Q: The target is large ribosomal subunit protein uL23 from Spirochaetota: MRADQIIIEPVLSEKTNIAREGETKKYTFKVRMDSNKFQIKAAVKELFGVEVADCNVMIVKGKPKYSRGKGGSILGNTGDWKKAVVTLAKGASIQAIEGV

The starting nanobody, numbered sequentially along its chain, is: EVQLVESGGGLVQPGGSLRLSCAASGSISSSGYMAWYRQAPGKGRELVAGIFPLGIPMYADSVKGRFTISRDNAKNTLYLQMNSLRPEDTAVYYCAFAPSPSLPSLSDYYWGQGTLVTVSS

Predicted structure:
């Protein structure tokens, strides 16, 4: 699976810009639901040119949502997404994500 | 050597739309990072949107859902589609290029001269 098919986008919210311990930095990404840690680490290395020390994945649950159609209401859960918190090697950073 | 020239700025009413373009010349790699920054009078330069290699986008929270960044590699051109414009979007918009997303300082990016966007009734 190609790196651009694995990494969907960086998540820039203040909650997802995790506090940096010493010189190791953490970045949060929205990733494909069918990706695994190995694929995500390789994709980050390829796309951003940084060495990755660790990767933790989790599923963020969507909220229940009702849809109205001609056939009636359908309960759906269409907001689920996979979150990856990627820890870089000591001294590495993705300055483009940091912004200013 | 890389040169960046922005265009498409202007005066627009609140709720309106503009499309910014950034023509890039010189040695631009598809493996590089391109972005739009903006600077309002008396304020620092802030990220609006960026596009990573292979077309992965990133947006500031203040513009997410309203702005769309895109890149045409065949034309070496970066675009910013700005919809639902607000007075607080008034700023000079700058195109930026970095050969790598991990380049450590914004001062090492290549910058255009900027294009003014004014959102006023």
């Amino acid at each position: 699976m190609r790196a651009d098919q694995i990494i969907i986008e960086p998540v820039l919210s203040e909650k997802t810009n995790i506090a940096r311990e010493g010189e190791t930095k953490k970045y949060t990404f929205k990733v494909r639901m069918d990706s695994n840690k190995f694929q995500i680490k390789a994709a980050v290395k390829e796309l951003f040119g940084v060495e990755v020390a660790d990767c933790n994945v989790m599923i963020v649950k969507g909220k229940p949502k009702y849809s109205r159609g001609k056939g009636g209401s359908i309960l759906g859960n269409t907001g689920d997404w996979k979150k990856a918190v990627v820890t870089l090697a000591k001294g590495a950073s993705i300055q483009a994500i940091e912004g200013v | 050597e890389v040169q960046l020239v922005e265009s498409g700025g202007g005066l627009v009413q609140p709720g309106g739309s503009l499309r910014l373009s950034c023509a890039a010349s010189g040695s631009i790699s598809s493996s590089g990072y391109m972005a739009w920054y903006r600077q309002a009078p008396g304020k620092g330069r802030e990220l609006v949107a960026g596009i990573f290699p292979l077309g992965i986008p990133m947006y500031a929270d203040s513009v997410k859902g309203r702005f769309t960044i895109s890149r045409d590699n065949a034309k070496n051109t970066l675009y910013l589609q700005m919809n639902s414009l607000r007075p607080e979007d008034t700023a000079v918009y700058y195109c930026a290029f970095a050969p790598s997303p991990s380049l450590p300082s914004l001062s090492d990016y290549y910058w255009g001269q900027g294009t003014l966007v004014t959102v006023s009734s």

A: All structures and binding outcomes here are computed predictions, and none has been measured.

Q: The binder's CDR2 residue F52 packs on target P10, F48, A96 and I97, while P57 grazes target I8, E9 and P10. Would F52G+P57K be a gain or a loss?

A: A predicted loss, with no reliable pose. Glycine removes a ring from a hydrophobic patch, a plausible cause, though the lysine could contribute. The starting sequence remains the working design.

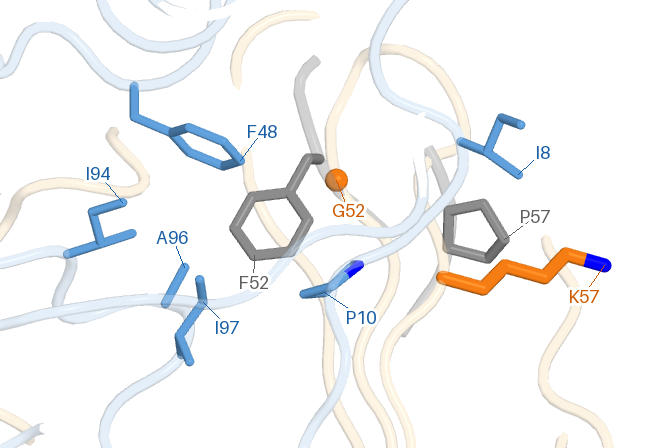
F52G+P57K near target P10, F48, A96 and I97, with old side chains gray, new ones orange and target residues blue. Dashes in these pictures mark polar contacts in a single prediction; the text goes by what most predictions agree on, which may be fewer bonds.

Q: Explain what Y33V+F52Q+P53E does. Besides replacing F52, it changes Y33 in CDR1, which rests on target A96, and P53, which brushes target L47.

A: It impairs modelled binding and leaves the pose uncertain. Losing both aromatic rings and adding a charge probably suits this nonpolar surface poorly.

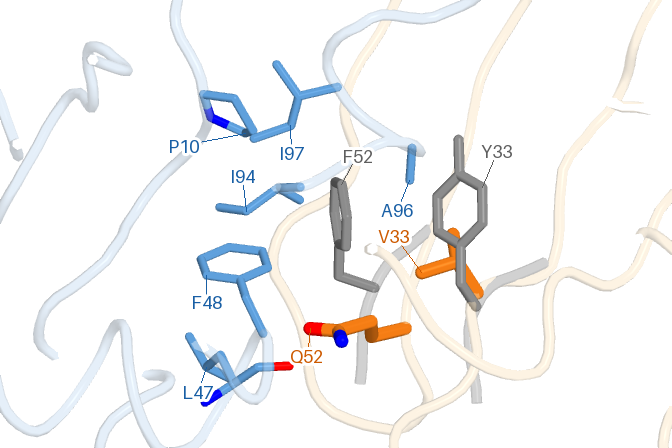
F52Q and Y33V, laid onto the earlier pose, near target F48, A96 and I97.

Q: L54 and I56 both contact target D4 and L47, and I56 also reaches I7. In CDR3, P101 sits on target F48, with backbone hydrogen bonds to Q95 and A96. I only have budget for improvements. Does L54I+I56T+P101E qualify?

A: It doesn't; predicted binding goes down, and no dependable pose emerges. Proline may hold the loop in shape for those bonds, but three swaps share the blame.

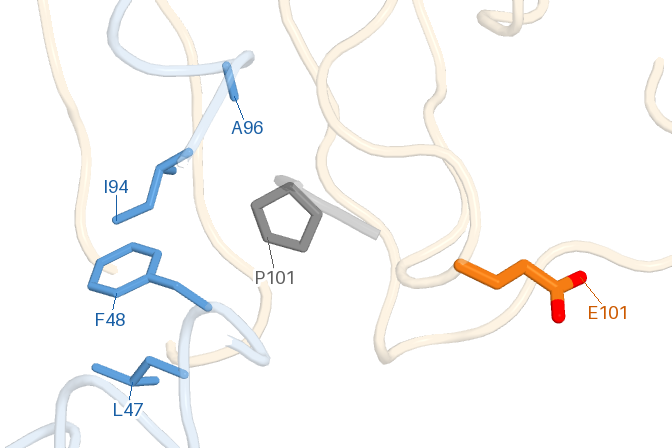
P101E, laid onto the earlier pose, near target L47, F48 and A96.

Q: Is Y33R alone, replacing the ring against target A96, likely to strengthen binding?

A: No, it is expected to weaken it, and the placement becomes unclear. Alanine's methyl group probably favors a flat ring over a flexible, charged chain.

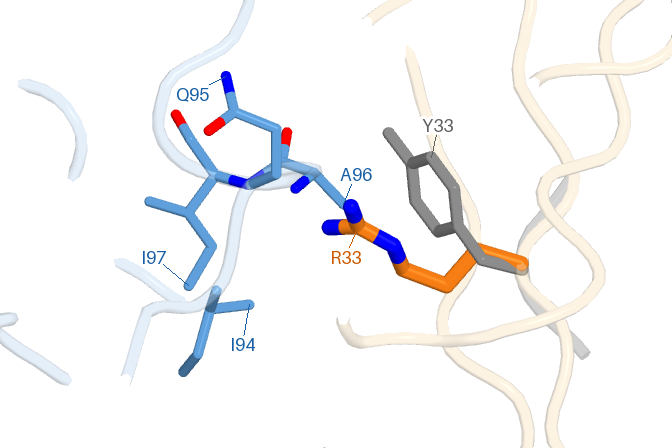
Y33R, laid onto the earlier pose, near target Q95, A96 and I97.

Q: Is F52S+L106F bad news? It changes the ring on target F48 and the CDR3 leucine on target V100.

A: Yes, the prediction worsens, without a convincing pose. Serine likely cannot cover the patch that F52 fills, although the swap at 106 may also hurt.

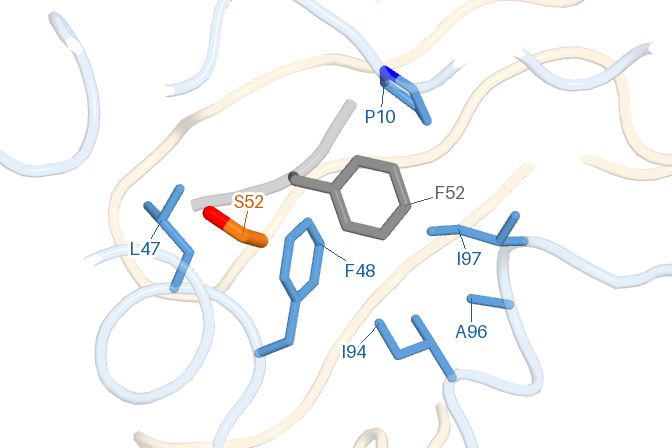
F52S near target P10, F48, A96 and I97.

Q: S102 skims target F48 to V50 and S93 to Q95, L106 meets target V100, and Y109 grazes target Q95 and A96. Is S102H+L106F+Y109S a gain or a loss?

A: A computed loss, with the pose unresolved. Histidine may crowd a close approach, and serine gives up a ring, but neither effect is isolated.

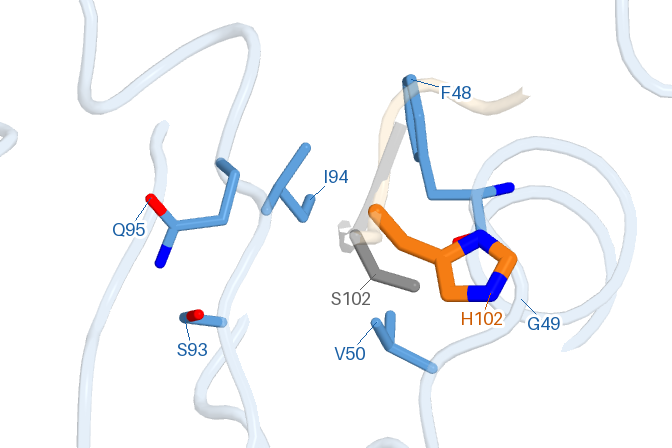
S102H near target F48, G49, V50 and Q95.

Q: What does I56N+L106G do to a binder whose I56 lies on target D4, I7 and L47, and whose L106 lies on V100?

A: It impairs predicted binding, and the nanobody finds no clear position. Both swaps remove hydrophobic surface, which may loosen two separate contact areas.

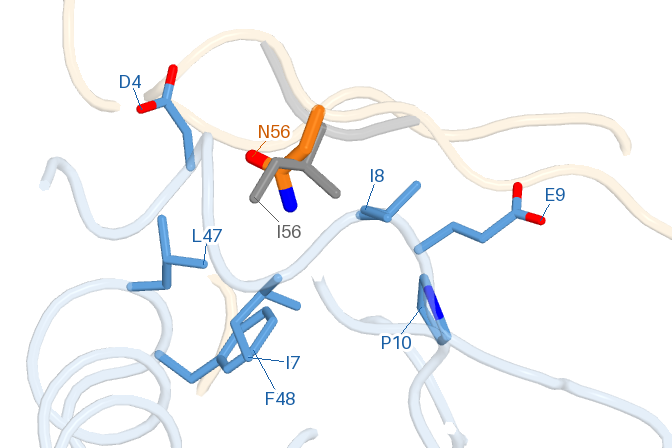
I56N near target D4, I7 and L47.

Q: M58 in CDR2 nestles against target P10, L12 and I97. Does M58W earn a place in my budget?

A: It doesn't; modelled binding falls, with no trustworthy pose. Methionine can bend among those side chains, whereas tryptophan is probably too large and rigid.

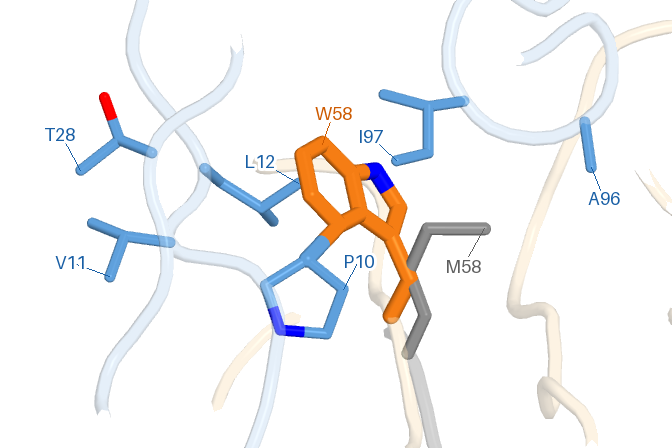
M58W near target P10, L12 and I97.

Q: Y33, L54 and L106 touch target A96, the D4 and L47 pair, and V100, respectively. Is Y33E+L54M+L106F likely to strengthen binding?

A: No, it probably weakens it, and the pose is indeterminate. A charge at 33 is a suspect, given Y33R, though the other swaps cannot be cleared.

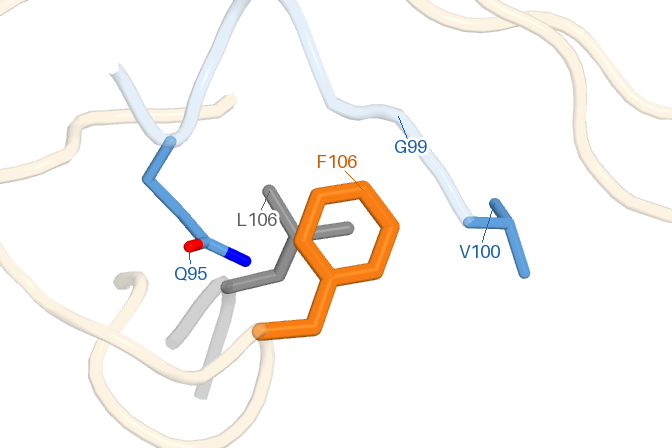
L106F near target Q95, G99 and V100.

Q: F52 and P101 both press on target F48, and the P101 backbone bonds to target Q95 and A96. Is F52Y+P101G bad news?

A: Yes, predicted binding drops, with no settled pose. Tyrosine may bury an unpartnered hydroxyl, or glycine may slacken the loop.

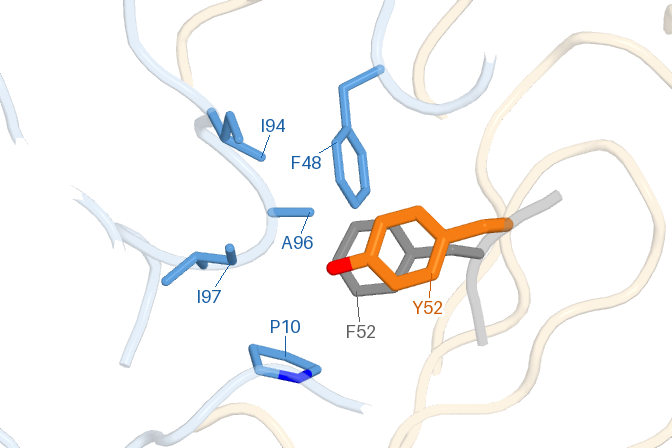
F52Y near target P10, F48 and I97.

Q: P53 brushes target L47, while L54 and I56 pack on it and on target D4. Would P53L+L54K+I56W be a gain or a loss?

A: A loss in the model, which cannot place the binder reliably. Lysine could in principle pair with D4, but it sacrifices leucine's nonpolar shape, and tryptophan may not fit.

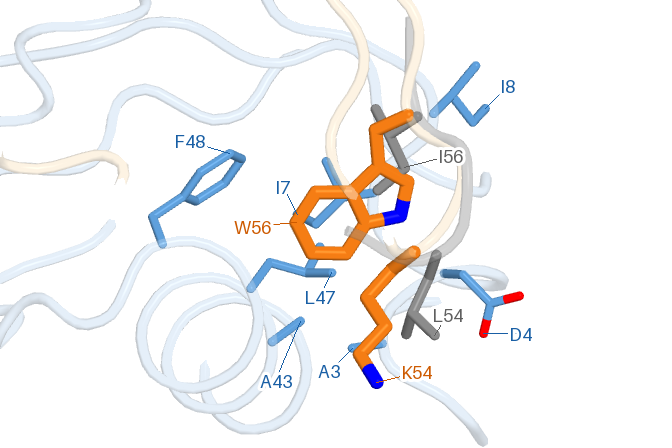
I56W and L54K, laid onto the earlier pose, near target D4, I7 and L47.

Q: Explain what P104A+L106P does, given that P104 grazes target Q95 and L106 contacts target V100.

A: It leaves predicted binding about unchanged. A104 still grazes Q95, and P106 makes no lasting contact, suggesting that the leucine is dispensable. The working design stays as it is.

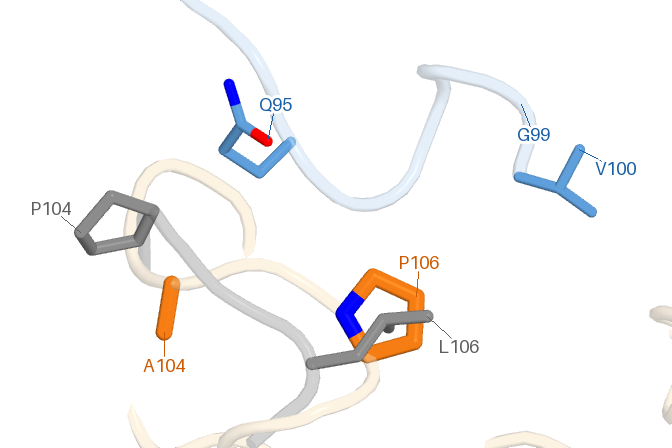
L106P and P104A near target Q95, G99 and V100.

Q: Does P57L+L106P qualify as an improvement? P57 lightly touches target I8, E9 and P10, and L106 rests on V100.

A: It qualifies; predicted binding goes up, and both swaps enter the working design. P106 now packs on target Q95 and V100, while L57 only grazes E9 and P10. Proline may steady CDR3, but it brought no gain alongside P104A, so the credit belongs to the pair.

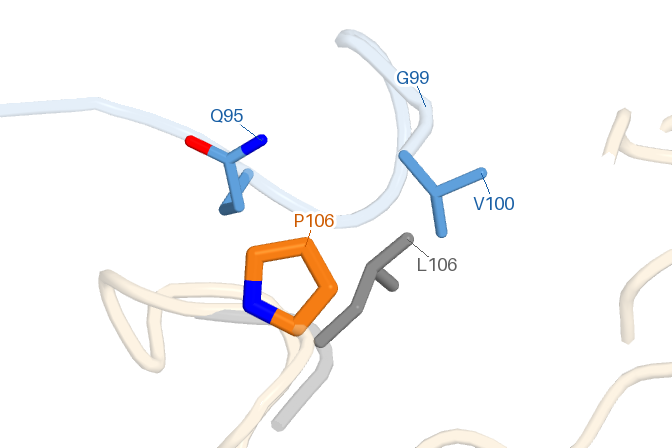
L106P near target Q95, G99 and V100.

Q: Y59 just reaches target L12, and S100 just reaches target F48. Is Y59D+S100N likely to strengthen binding?

A: No, it is predicted to weaken it greatly, leaving no credible pose. Such faint contacts don't explain the drop; these residues may support the loops' shapes.

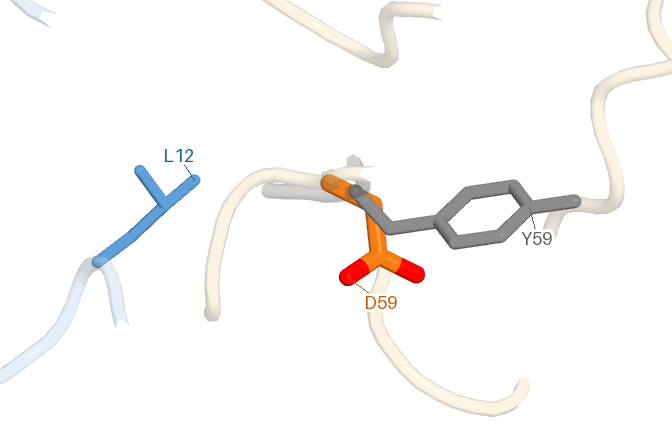
Y59D near target L12.

Q: Is S102I bad news, at the serine that skims target F48 to V50 and S93 to Q95?

A: Yes, computed binding falls sharply and the pose becomes uncertain. Branched isoleucine probably needs more room than this spot offers.

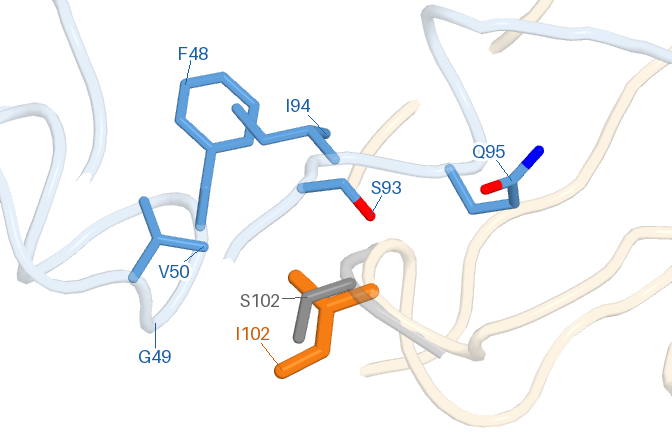
S102I near target F48, G49, S93 and Q95.

Q: L54 packs on target D4 and L47, and Y109 brushes target Q95 and A96. Is L54K+Y109N a gain or a loss?

A: A large predicted loss, without a dependable pose. Both swaps trade nonpolar surface for polar groups, and either could be responsible.

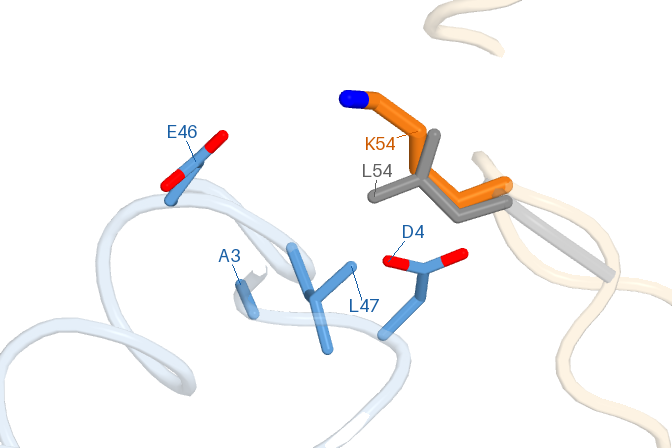
L54K near target D4, E46 and L47.

Q: What does I56V do, where isoleucine touches target D4, I7 and L47?

A: It enhances modelled binding and joins the working design. Valine keeps D4 and L47 but lets go of I7. The contacts alone don't explain the gain; a smaller side chain that stays hydrophobic may let CDR2 seat more comfortably.

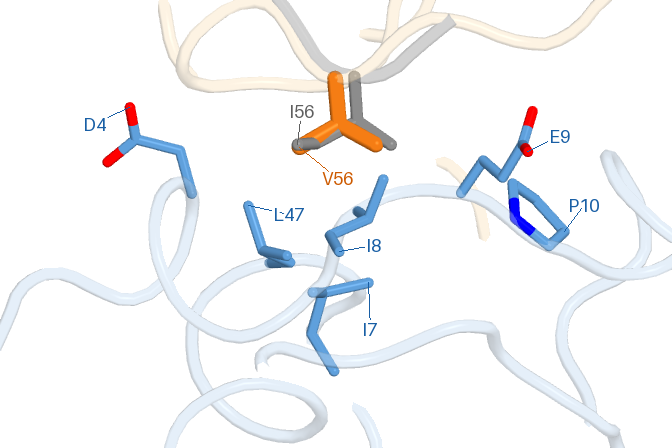
I56V near target D4, I7 and L47.

Q: S31 in CDR1 has no stable contact, P53 grazes target L47, and Y109 grazes target Q95 and A96. Does S31R+P53F+Y109W make the budget?

A: It does; predicted binding rises, and all three are carried forward. R31 hydrogen-bonds to the backbone of target E46, F53 packs on E46 and L47, and W109 covers Q95, A96 and V100. Larger side chains seem to close gaps at the edges, though their individual shares are unknown.

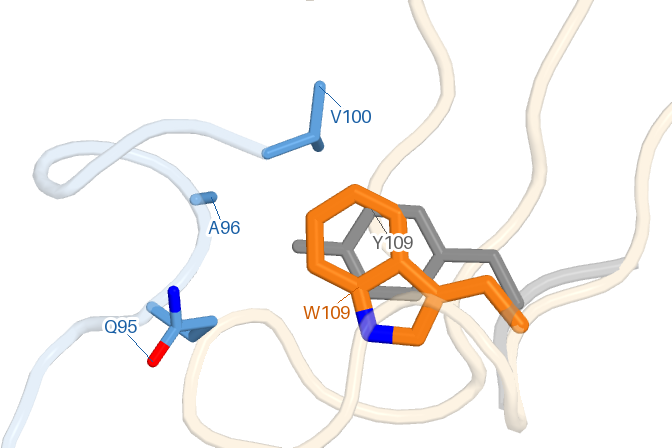
Y109W near target Q95, A96 and V100.

Q: F53 now lies on target E46 and L47, V56 on D4 and L47, and S102 lightly on F48 to V50 and S93 to Q95. Is F53R+V56I+S102G likely to strengthen binding?

A: No, it is expected to weaken it greatly. R53 hydrogen-bonds to the backbone of target E46 but loses the ring's packing. I56 touches I7 and L47 but not D4, and G102 no longer reaches G49 or V50. Lost packing and the reversal of a helpful swap may both contribute, so the working design stands.

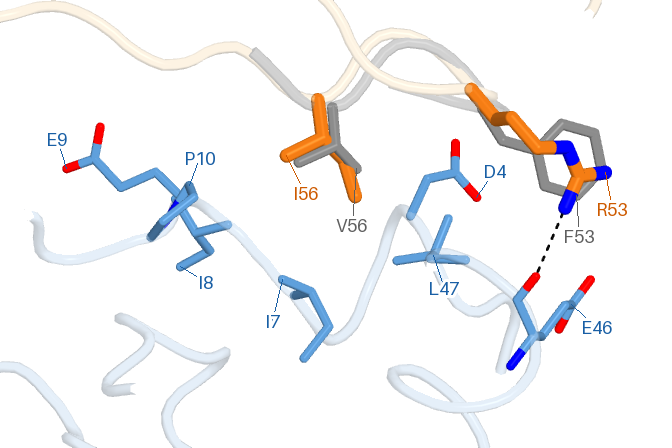
V56I and F53R near target D4, I7, E46 and L47.

Q: Which design is best overall?

A: The one carrying S31R+P53F+I56V+P57L+L106P+Y109W. Its predicted binding is far better than the start's, with moderate confidence in the interface: EVQLVESGGGLVQPGGSLRLSCAASGSISSRGYMAWYRQAPGKGRELVAGIFFLGVLMYADSVKGRFTISRDNAKNTLYLQMNSLRPEDTAVYYCAFAPSPSLPSPSDWYWGQGTLVTVSS

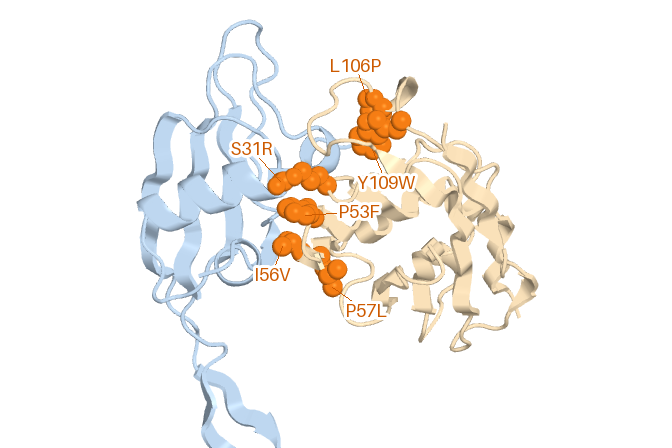
The final complex, with the target pale blue, the binder pale orange and side chains that differ from the start as orange spheres.

Q: What does this target want from a binder?

A: The predictions favor close, mostly hydrophobic packing. At the center, binder Y33 and F52 put rings on target A96, with F52 also on F48, and flexible M58 fits against P10, L12 and I97. Binder P101 holds backbone hydrogen bonds to Q95 and A96.

Around target L47, they favor aromatic F53, leucine at 54 and compact valine at 56. Target V100 is cradled by binder P106 and W109, together with framework Y37, R45 and W111. Polar links complete the interface: binder R31 to the backbone of target E46, and a salt bridge from K64 to target E9.

The single swaps argue against arginine at binder position 33, tryptophan at 58 and isoleucine at 102, where little serine fares better. Evidence from combined swaps, which is less certain, discourages replacing F52 or P101, putting polar side chains at 53, 54, 56 or 109, and disturbing Y59 and S100 together.